Student: The target is an Rrf2 family transcriptional regulator from Bacteroidota: MLSNTCKYAIRALIYLGRFSDGKGTKIGIKKISSELDIPTPFLGKILQNLVKQKVLVSTKGPNGGFGLGKPKDEISLYDIVSIIDGEDFFKNCLISMEPCSTHHEQGQPCPVHKSFSEVREKLYKFYCETTLATVIDDMEGHEDLIKM

The starting antibody Fv is: VH: QVQLVQSGGEVKKPGASVKVSCKASGYTDSRDIYSWVRQAPGQGLEWMGWITPFLEYANYEQKFQGRVTMTTDTSTGTAYMELRSLTSDDTAVYYCARSNYSPSSEYVGGAMPVWGQGTTVTVSS VL: DIQLTQSPDSLAVSLGERATINCKSSQSLYDSLLKKNMLAWYQQKPGQPPKLLIYWASNRASGVPDRFSGSGSGTDFTLTISSLQAEDVAVYYCQQVYSDSYTFGGGTKVDIK

Backbone model:
Amino acid sequence: MLSNTCKYAIRALIYLGRFSDGKGTKIGIKKISSELDIPTPFLGKILQNLVKQKVLVSTKGPNGGFGLGKPKDEISLYDIVSIIDGEDFFKNCLISMEPCSTHHEQGQPCPVHKSFSEVREKLYKFYCETTLATVIDDMEGHEDLIKM
Amino acid sequence: QVQLVQSGGEVKKPGASVKVSCKASGYTDSRDIYSWVRQAPGQGLEWMGWITPFLEYANYEQKFQGRVTMTTDTSTGTAYMELRSLTSDDTAVYYCARSNYSPSSEYVGGAMPVWGQGTTVTVSS
Amino acid sequence: DIQLTQSPDSLAVSLGERATINCKSSQSLYDSLLKKNMLAWYQQKPGQPPKLLIYWASNRASGVPDRFSGSGSGTDFTLTISSLQAEDVAVYYCQQVYSDSYTFGGGTKVDIK
């Protein structure tokens, strides 16, 4: 369901949320890349997109790097997925390659629309309400999962 | 500052339908949720259902299943509630209320911080 | 299926005194993902829509005076007005937002003695 790019973005945000010292210290891309085992060019693309969307901030220079651009309890999984994969991720039909609204407008719902719409609403709510802070708190004692 | 402005009061006969509108004046968000709540004279608040406009998904209280339809028009920022097969027991003030799933400084945990002024619906023969 | 029972149905309190309103839920309102109790309190004055006072059982909404506080967890919740003022004469409602059916309590009318 989540793209590989989105999974990498979430892992990077978890790392930055755990290991920023809260004093404005930034973490360099090479350190993030080595700790998470993500190729630097790919990671750089992801991190710059998140900076553009103000989820992260970056600074240049010898003490430069990346840090969170807003409080970790104000960064939702919805925000990350919307930035990386787009909002239509949440509207897609389970079976069709098109949004469920396309089928509704034509008067013919997708094959499992009624059965899936309730599940989709619950997933949507979960993504909207689950923050980086929640995920970090739940990962206490399971830090090695980020490297995977 | 978001305000919700509802349509005017209505008098209906038993068996008729009523459709109440609720227009948001201000910024709206894809994560907005609209609830409909009614209050019969001298009675408490009764939740009727909510709609998530972004997903076009409505969830109704069981008592109203089959009689109520909640819709939205995102182009105008307007929510609608239609109640069919009215009886005198449906005489009430009908409120719309807005909540939002976004975890921001204005997030209130799914509670409803913004309310419309109410629409009085009177059902009499 | 979540029922909320408020008590008392009404109370009269002297100006400047403490008012205490209870709300009991038929099941726990604690959300283990959010780590919050999914209960809200509203104030409603005659002829007006409800106004949000408290969310997550104990968090004051923006612009709500300090004399309003919420407490409790699980199934038992309390709204306290530490020093009742004339403008606090209203009906107070609890609401659960734990389930998909956002149930209200029956209300508690607060008057000045």

Tutor: All structures and binding changes here are computational predictions, not observations.

Student: With heavy (H:) and light (L:) chains each numbered sequentially, and target residues unprefixed, does swapping in H:Y101R and L:V97I change the binder's hold?

Tutor: Yes, it is predicted to hold on better. In CDR-H3, H:R101 trades tyrosine's hydrogen bond to E121 for a salt bridge, still lying against K125 but leaving Y124 and C128. H:S30 and H:Y107 lose hydrogen bonds. L:I97, in CDR-L3, makes no lasting target contact, but neither replacement can be credited alone. This mutant becomes the template, the design we build on.

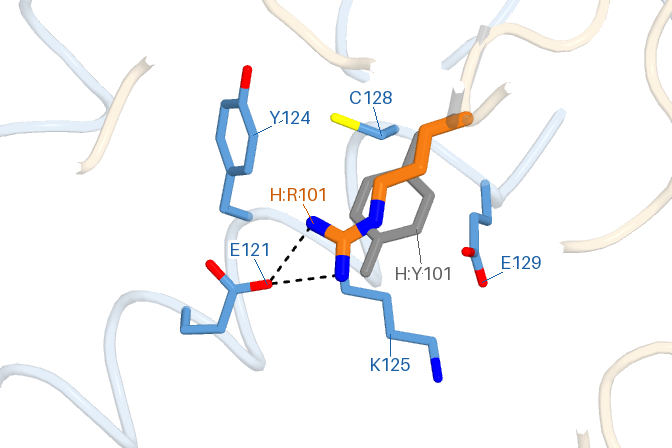
H:Y101R near E121, Y124 and K125, with the old side chain gray, the new one orange and target residues blue. The close-ups each come from a single predicted structure, whose polar contacts are dashed; the text goes by what most predictions agree on, which may be fewer bonds.

Student: Do H:S30D, H:P103S and H:S105A strengthen binding?

Tutor: No, predicted binding gets weaker. In CDR-H3, H:P103 rests against E74, S76 and T131, whereas serine keeps only E74, and H:A105 loses a faint touch on E74. In CDR-H1, H:D30 loses serine's marginal contacts, perhaps repelled by E87.

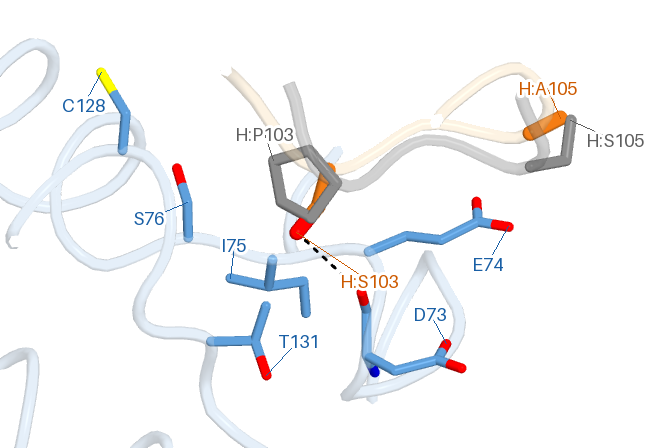
H:P103S and H:S105A near E74, S76 and T131.

Student: I'm worried H:F54N with H:S105A might wreck binding. Should I be?

Tutor: Yes, binding is predicted to worsen greatly. H:F54, in CDR-H2, lies against E87, K91 and Y124, a surface that small, polar asparagine probably cannot cover. The mutant cannot be placed reliably, so its contacts are unknown.

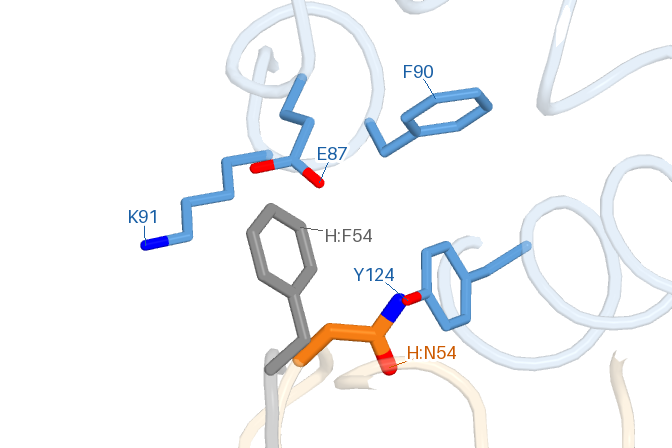
H:F54N laid onto the template's pose, near E87, K91 and Y124.

Student: How does H:S30T with H:G110R stack up against the template?

Tutor: Ahead of it in predicted binding, so both replacements carry forward. Where glycine has no stable contact, H:R110 in CDR-H3 forms a salt bridge with E129, despite the positive K125 nearby. L:L34 also settles against E129. H:T30 only grazes Y124, making arginine the likelier contributor, though it is never tried alone.

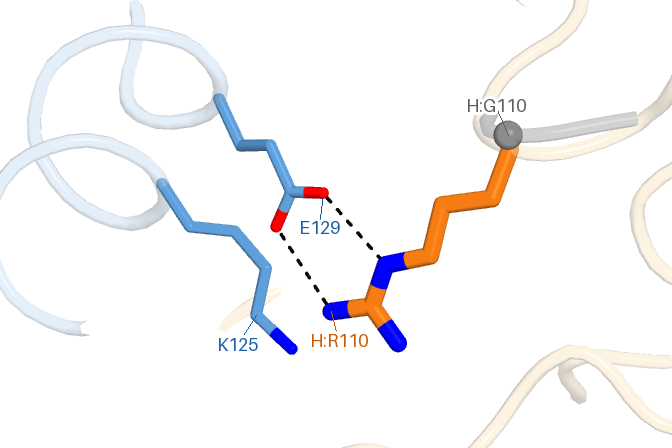
H:G110R near K125 and E129.

Student: If H:T52N, H:R101Y and H:Y107N go in, is the complex more or less stable?

Tutor: More stable, as modelled, and this becomes the template. In CDR-H2, H:N52 keeps the hydrogen bond to E121 and shifts its packing from Y124 to E121. Restored H:Y101 hydrogen-bonds to E121 and spreads across Y124, K125 and C128. H:N107, in CDR-H3, gives up a glancing contact with E129. Elsewhere, H:T30 gains hydrogen bonds to Y78 and E87 plus a backbone one with Y124, while H:S105 loses its backbone bond with E74. The richer network may outweigh the salt bridge lost with H:R101.

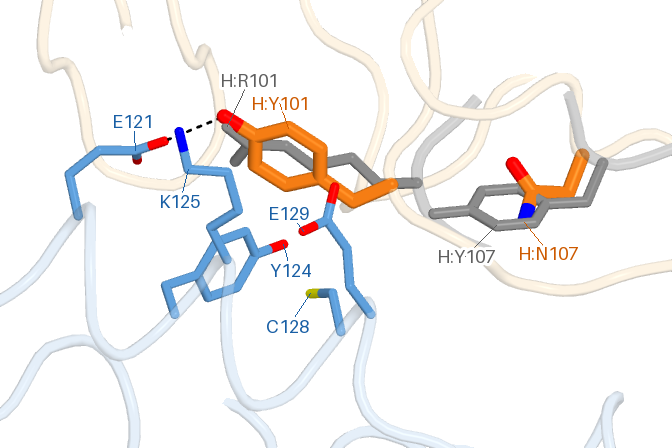
H:R101Y and H:Y107N near E121, Y124, K125 and E129.

Student: With H:Y101F and L:L34F, does the binder hold on any differently?

Tutor: Yes, it is predicted to lose much of its hold. Lacking the hydroxyl, H:F101 cannot hydrogen-bond to E121, and it also leaves Y124. H:N52 stops packing against E121, and H:L55 against K91. In CDR-L1, L:F34 meets E129 as leucine does. The hydroxyl is a plausible cause, but the bulkier light-chain residue may contribute.

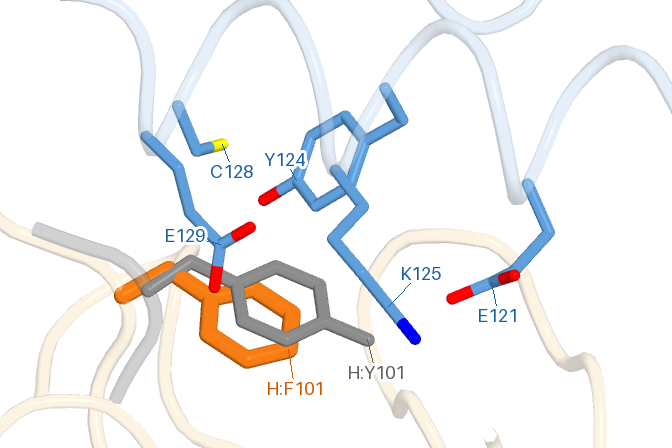
H:Y101F near E121, Y124, K125 and C128.

Student: Do H:T30M and H:N52H make binding stronger?

Tutor: No, it is computed to weaken. H:M30 keeps the backbone bond with Y124 and touches E87, but loses threonine's hydrogen bonds to Y78 and E87. H:H52 sits against E121 and Y124 without asparagine's hydrogen bond. Packing seems a poor substitute for these polar links.

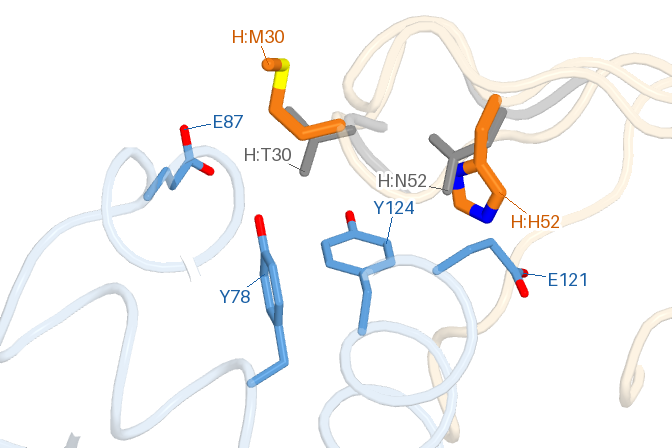
H:T30M and H:N52H near Y78, E87, E121 and Y124.

Student: Should I worry about H:F54K with H:R110W?

Tutor: Yes, predicted binding is far worse, and no trustworthy arrangement of the complex emerges. Lysine removes the ring that meets Y124 and might repel K91, while tryptophan cannot form arginine's salt bridge with E129. Either could be costly.

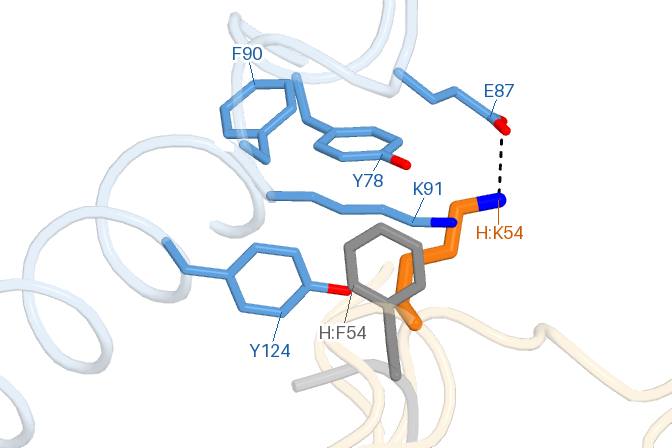
H:F54K near E87, K91 and Y124.

Student: Where does H:N52L with H:F54D stand against the template?

Tutor: Far behind in predicted binding, again without a dependable structure. Leucine's side chain cannot hydrogen-bond to E121, and aspartate would replace aromatic packing with a negative charge near E87, though that is inference from the template.

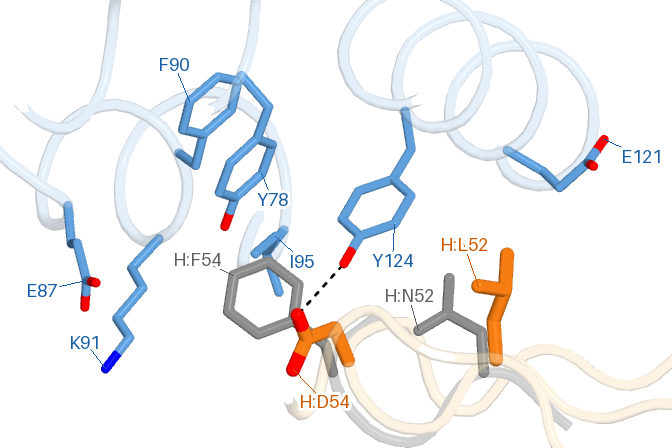
H:F54D and H:N52L near E87, K91, E121 and Y124.

Student: Is the complex more or less stable with H:Y101D and L:L33G?

Tutor: Less stable, by the prediction. H:D101 gains a salt bridge with K125, but L:D100 loses its own to that lysine. The aspartate also abandons E121 and Y124 and sits near the negative E129. In CDR-L1, glycine removes the packing of L:L33 against F126 and merely brushes T134.

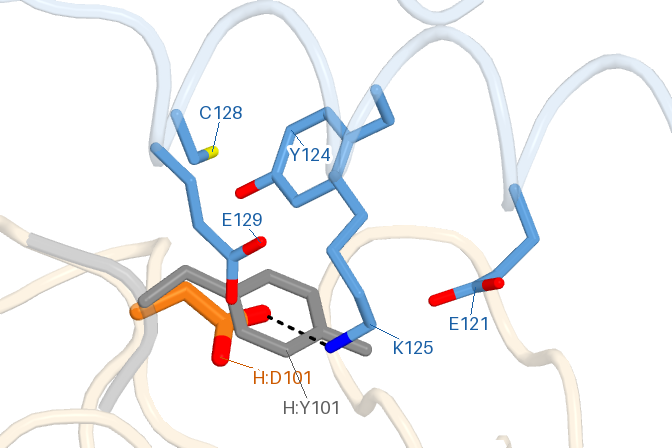
H:Y101D near E121, K125, C128 and E129.

Student: Do H:F54L and H:S105E alter the binder's grip?

Tutor: Yes, it is expected to loosen. H:L54 retains K91 and Y124 but no longer reaches E87, and H:E105 brings a like charge close to E74. The setback is smaller than in the mutants with polar replacements of H:F54, suggesting that a hydrophobic side chain does part of the ring's job.

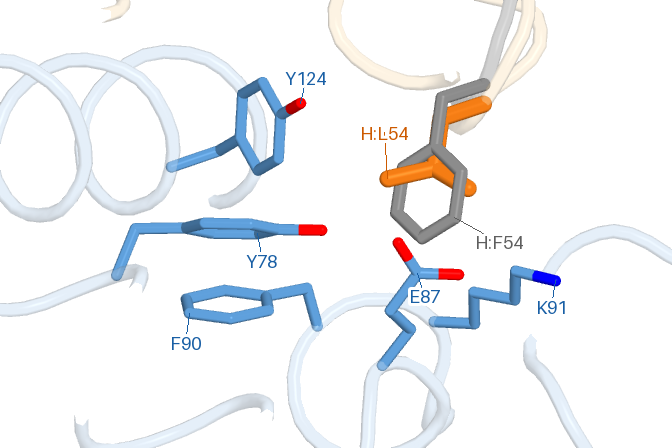
H:F54L near E87, K91 and Y124.

Student: Does H:Y101D with H:R110H strengthen binding?

Tutor: No, predicted binding gets much weaker, and the binder's placement is uncertain. The side chains that bond to E121 and E129 from these positions are both gone. H:Y101D fares less badly in the mutant that keeps H:R110, which hints that arginine matters, although that mutant also carries L:L33G.

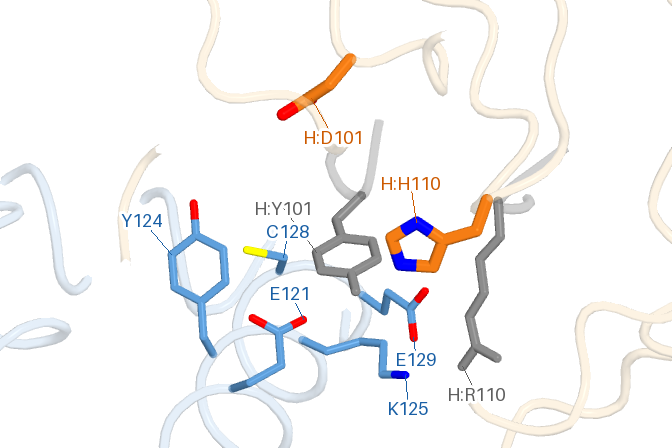
H:Y101D and H:R110H laid onto the template's pose, near E121, K125 and E129.

Student: Might H:Y101F with H:P103T damage binding?

Tutor: Yes, it is predicted to worsen. H:F101 keeps all of tyrosine's packing here but lacks the hydrogen bond to E121, again pointing to the hydroxyl. However, H:T103 also trades E74 and S76 for E129, so the cause may be shared.

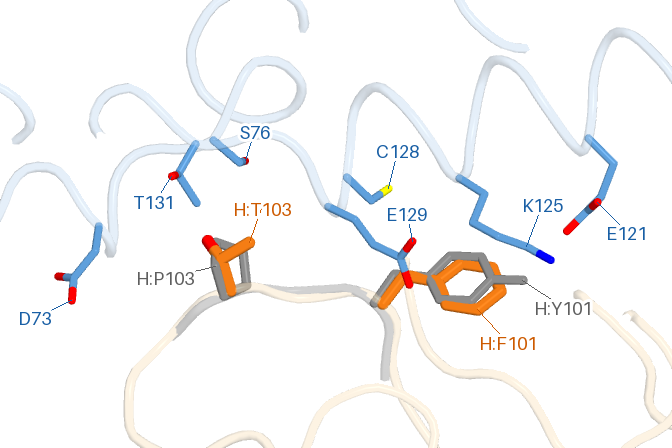
H:Y101F and H:P103T near S76, E121, E129 and T131.

Student: How does H:L55I with H:R110Y compare with the template?

Tutor: Its modelled binding falls far behind. In CDR-H2, H:I55 keeps E121 and Y124, loses K91 and gains a backbone hydrogen bond with R120. H:Y110 touches and hydrogen-bonds to E129, but carries no charge. Losing the salt bridge may matter, yet these modest contact changes don't fully explain so large a drop.

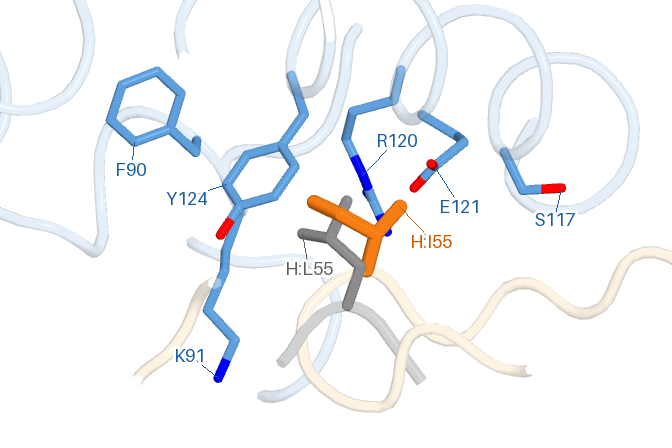
H:L55I near K91, R120, E121 and Y124.

Student: Which design comes out best overall?

Tutor: The template carrying H:S30T, H:T52N, H:Y107N, H:G110R and L:V97I, with H:Y101 restored. It is predicted to bind far better than the start, with moderate confidence in its interface.

Its sequence is: VH: QVQLVQSGGEVKKPGASVKVSCKASGYTDTRDIYSWVRQAPGQGLEWMGWINPFLEYANYEQKFQGRVTMTTDTSTGTAYMELRSLTSDDTAVYYCARSNYSPSSENVGRAMPVWGQGTTVTVSS VL: DIQLTQSPDSLAVSLGERATINCKSSQSLYDSLLKKNMLAWYQQKPGQPPKLLIYWASNRASGVPDRFSGSGSGTDFTLTISSLQAEDVAVYYCQQIYSDSYTFGGGTKVDIK

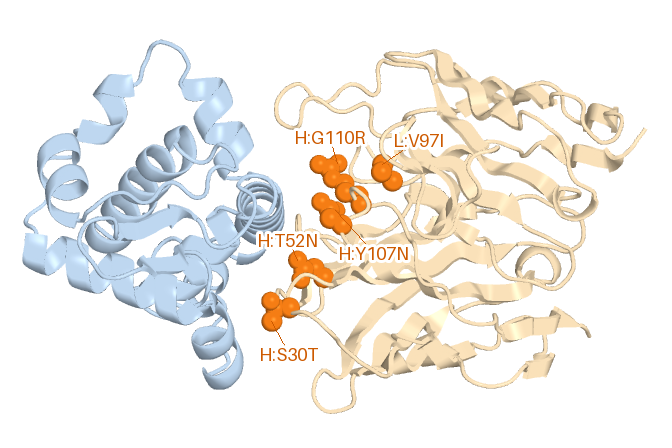
The final complex, with the target pale blue, the binder pale orange and side chains that differ from the start as orange spheres.

Student: What does this target want from a binder?

Tutor: The predictions favor packing around Y124, combined with polar partners for the acidic residues on this largely helical surface. That means an aromatic ring at H:54, leucine at H:55, and tyrosine at H:101, which both packs and bonds to E121. Arginine also appears workable at H:101. Small hydrogen-bonding side chains suit H:30 and H:52, and proline suits H:103. Positive charges pair with acids: H:R110 with E129, and the unvaried H:R31 with D79 and L:K35 with D137 and D138.

Because replacements always come in groups, the individual lessons are inferences. The predictions disfavor polar or charged residues at H:54, phenylalanine or aspartate at H:101, bulkier residues at H:30 and H:52, giving up arginine at H:110, and new acids beside E74, E87 or E129.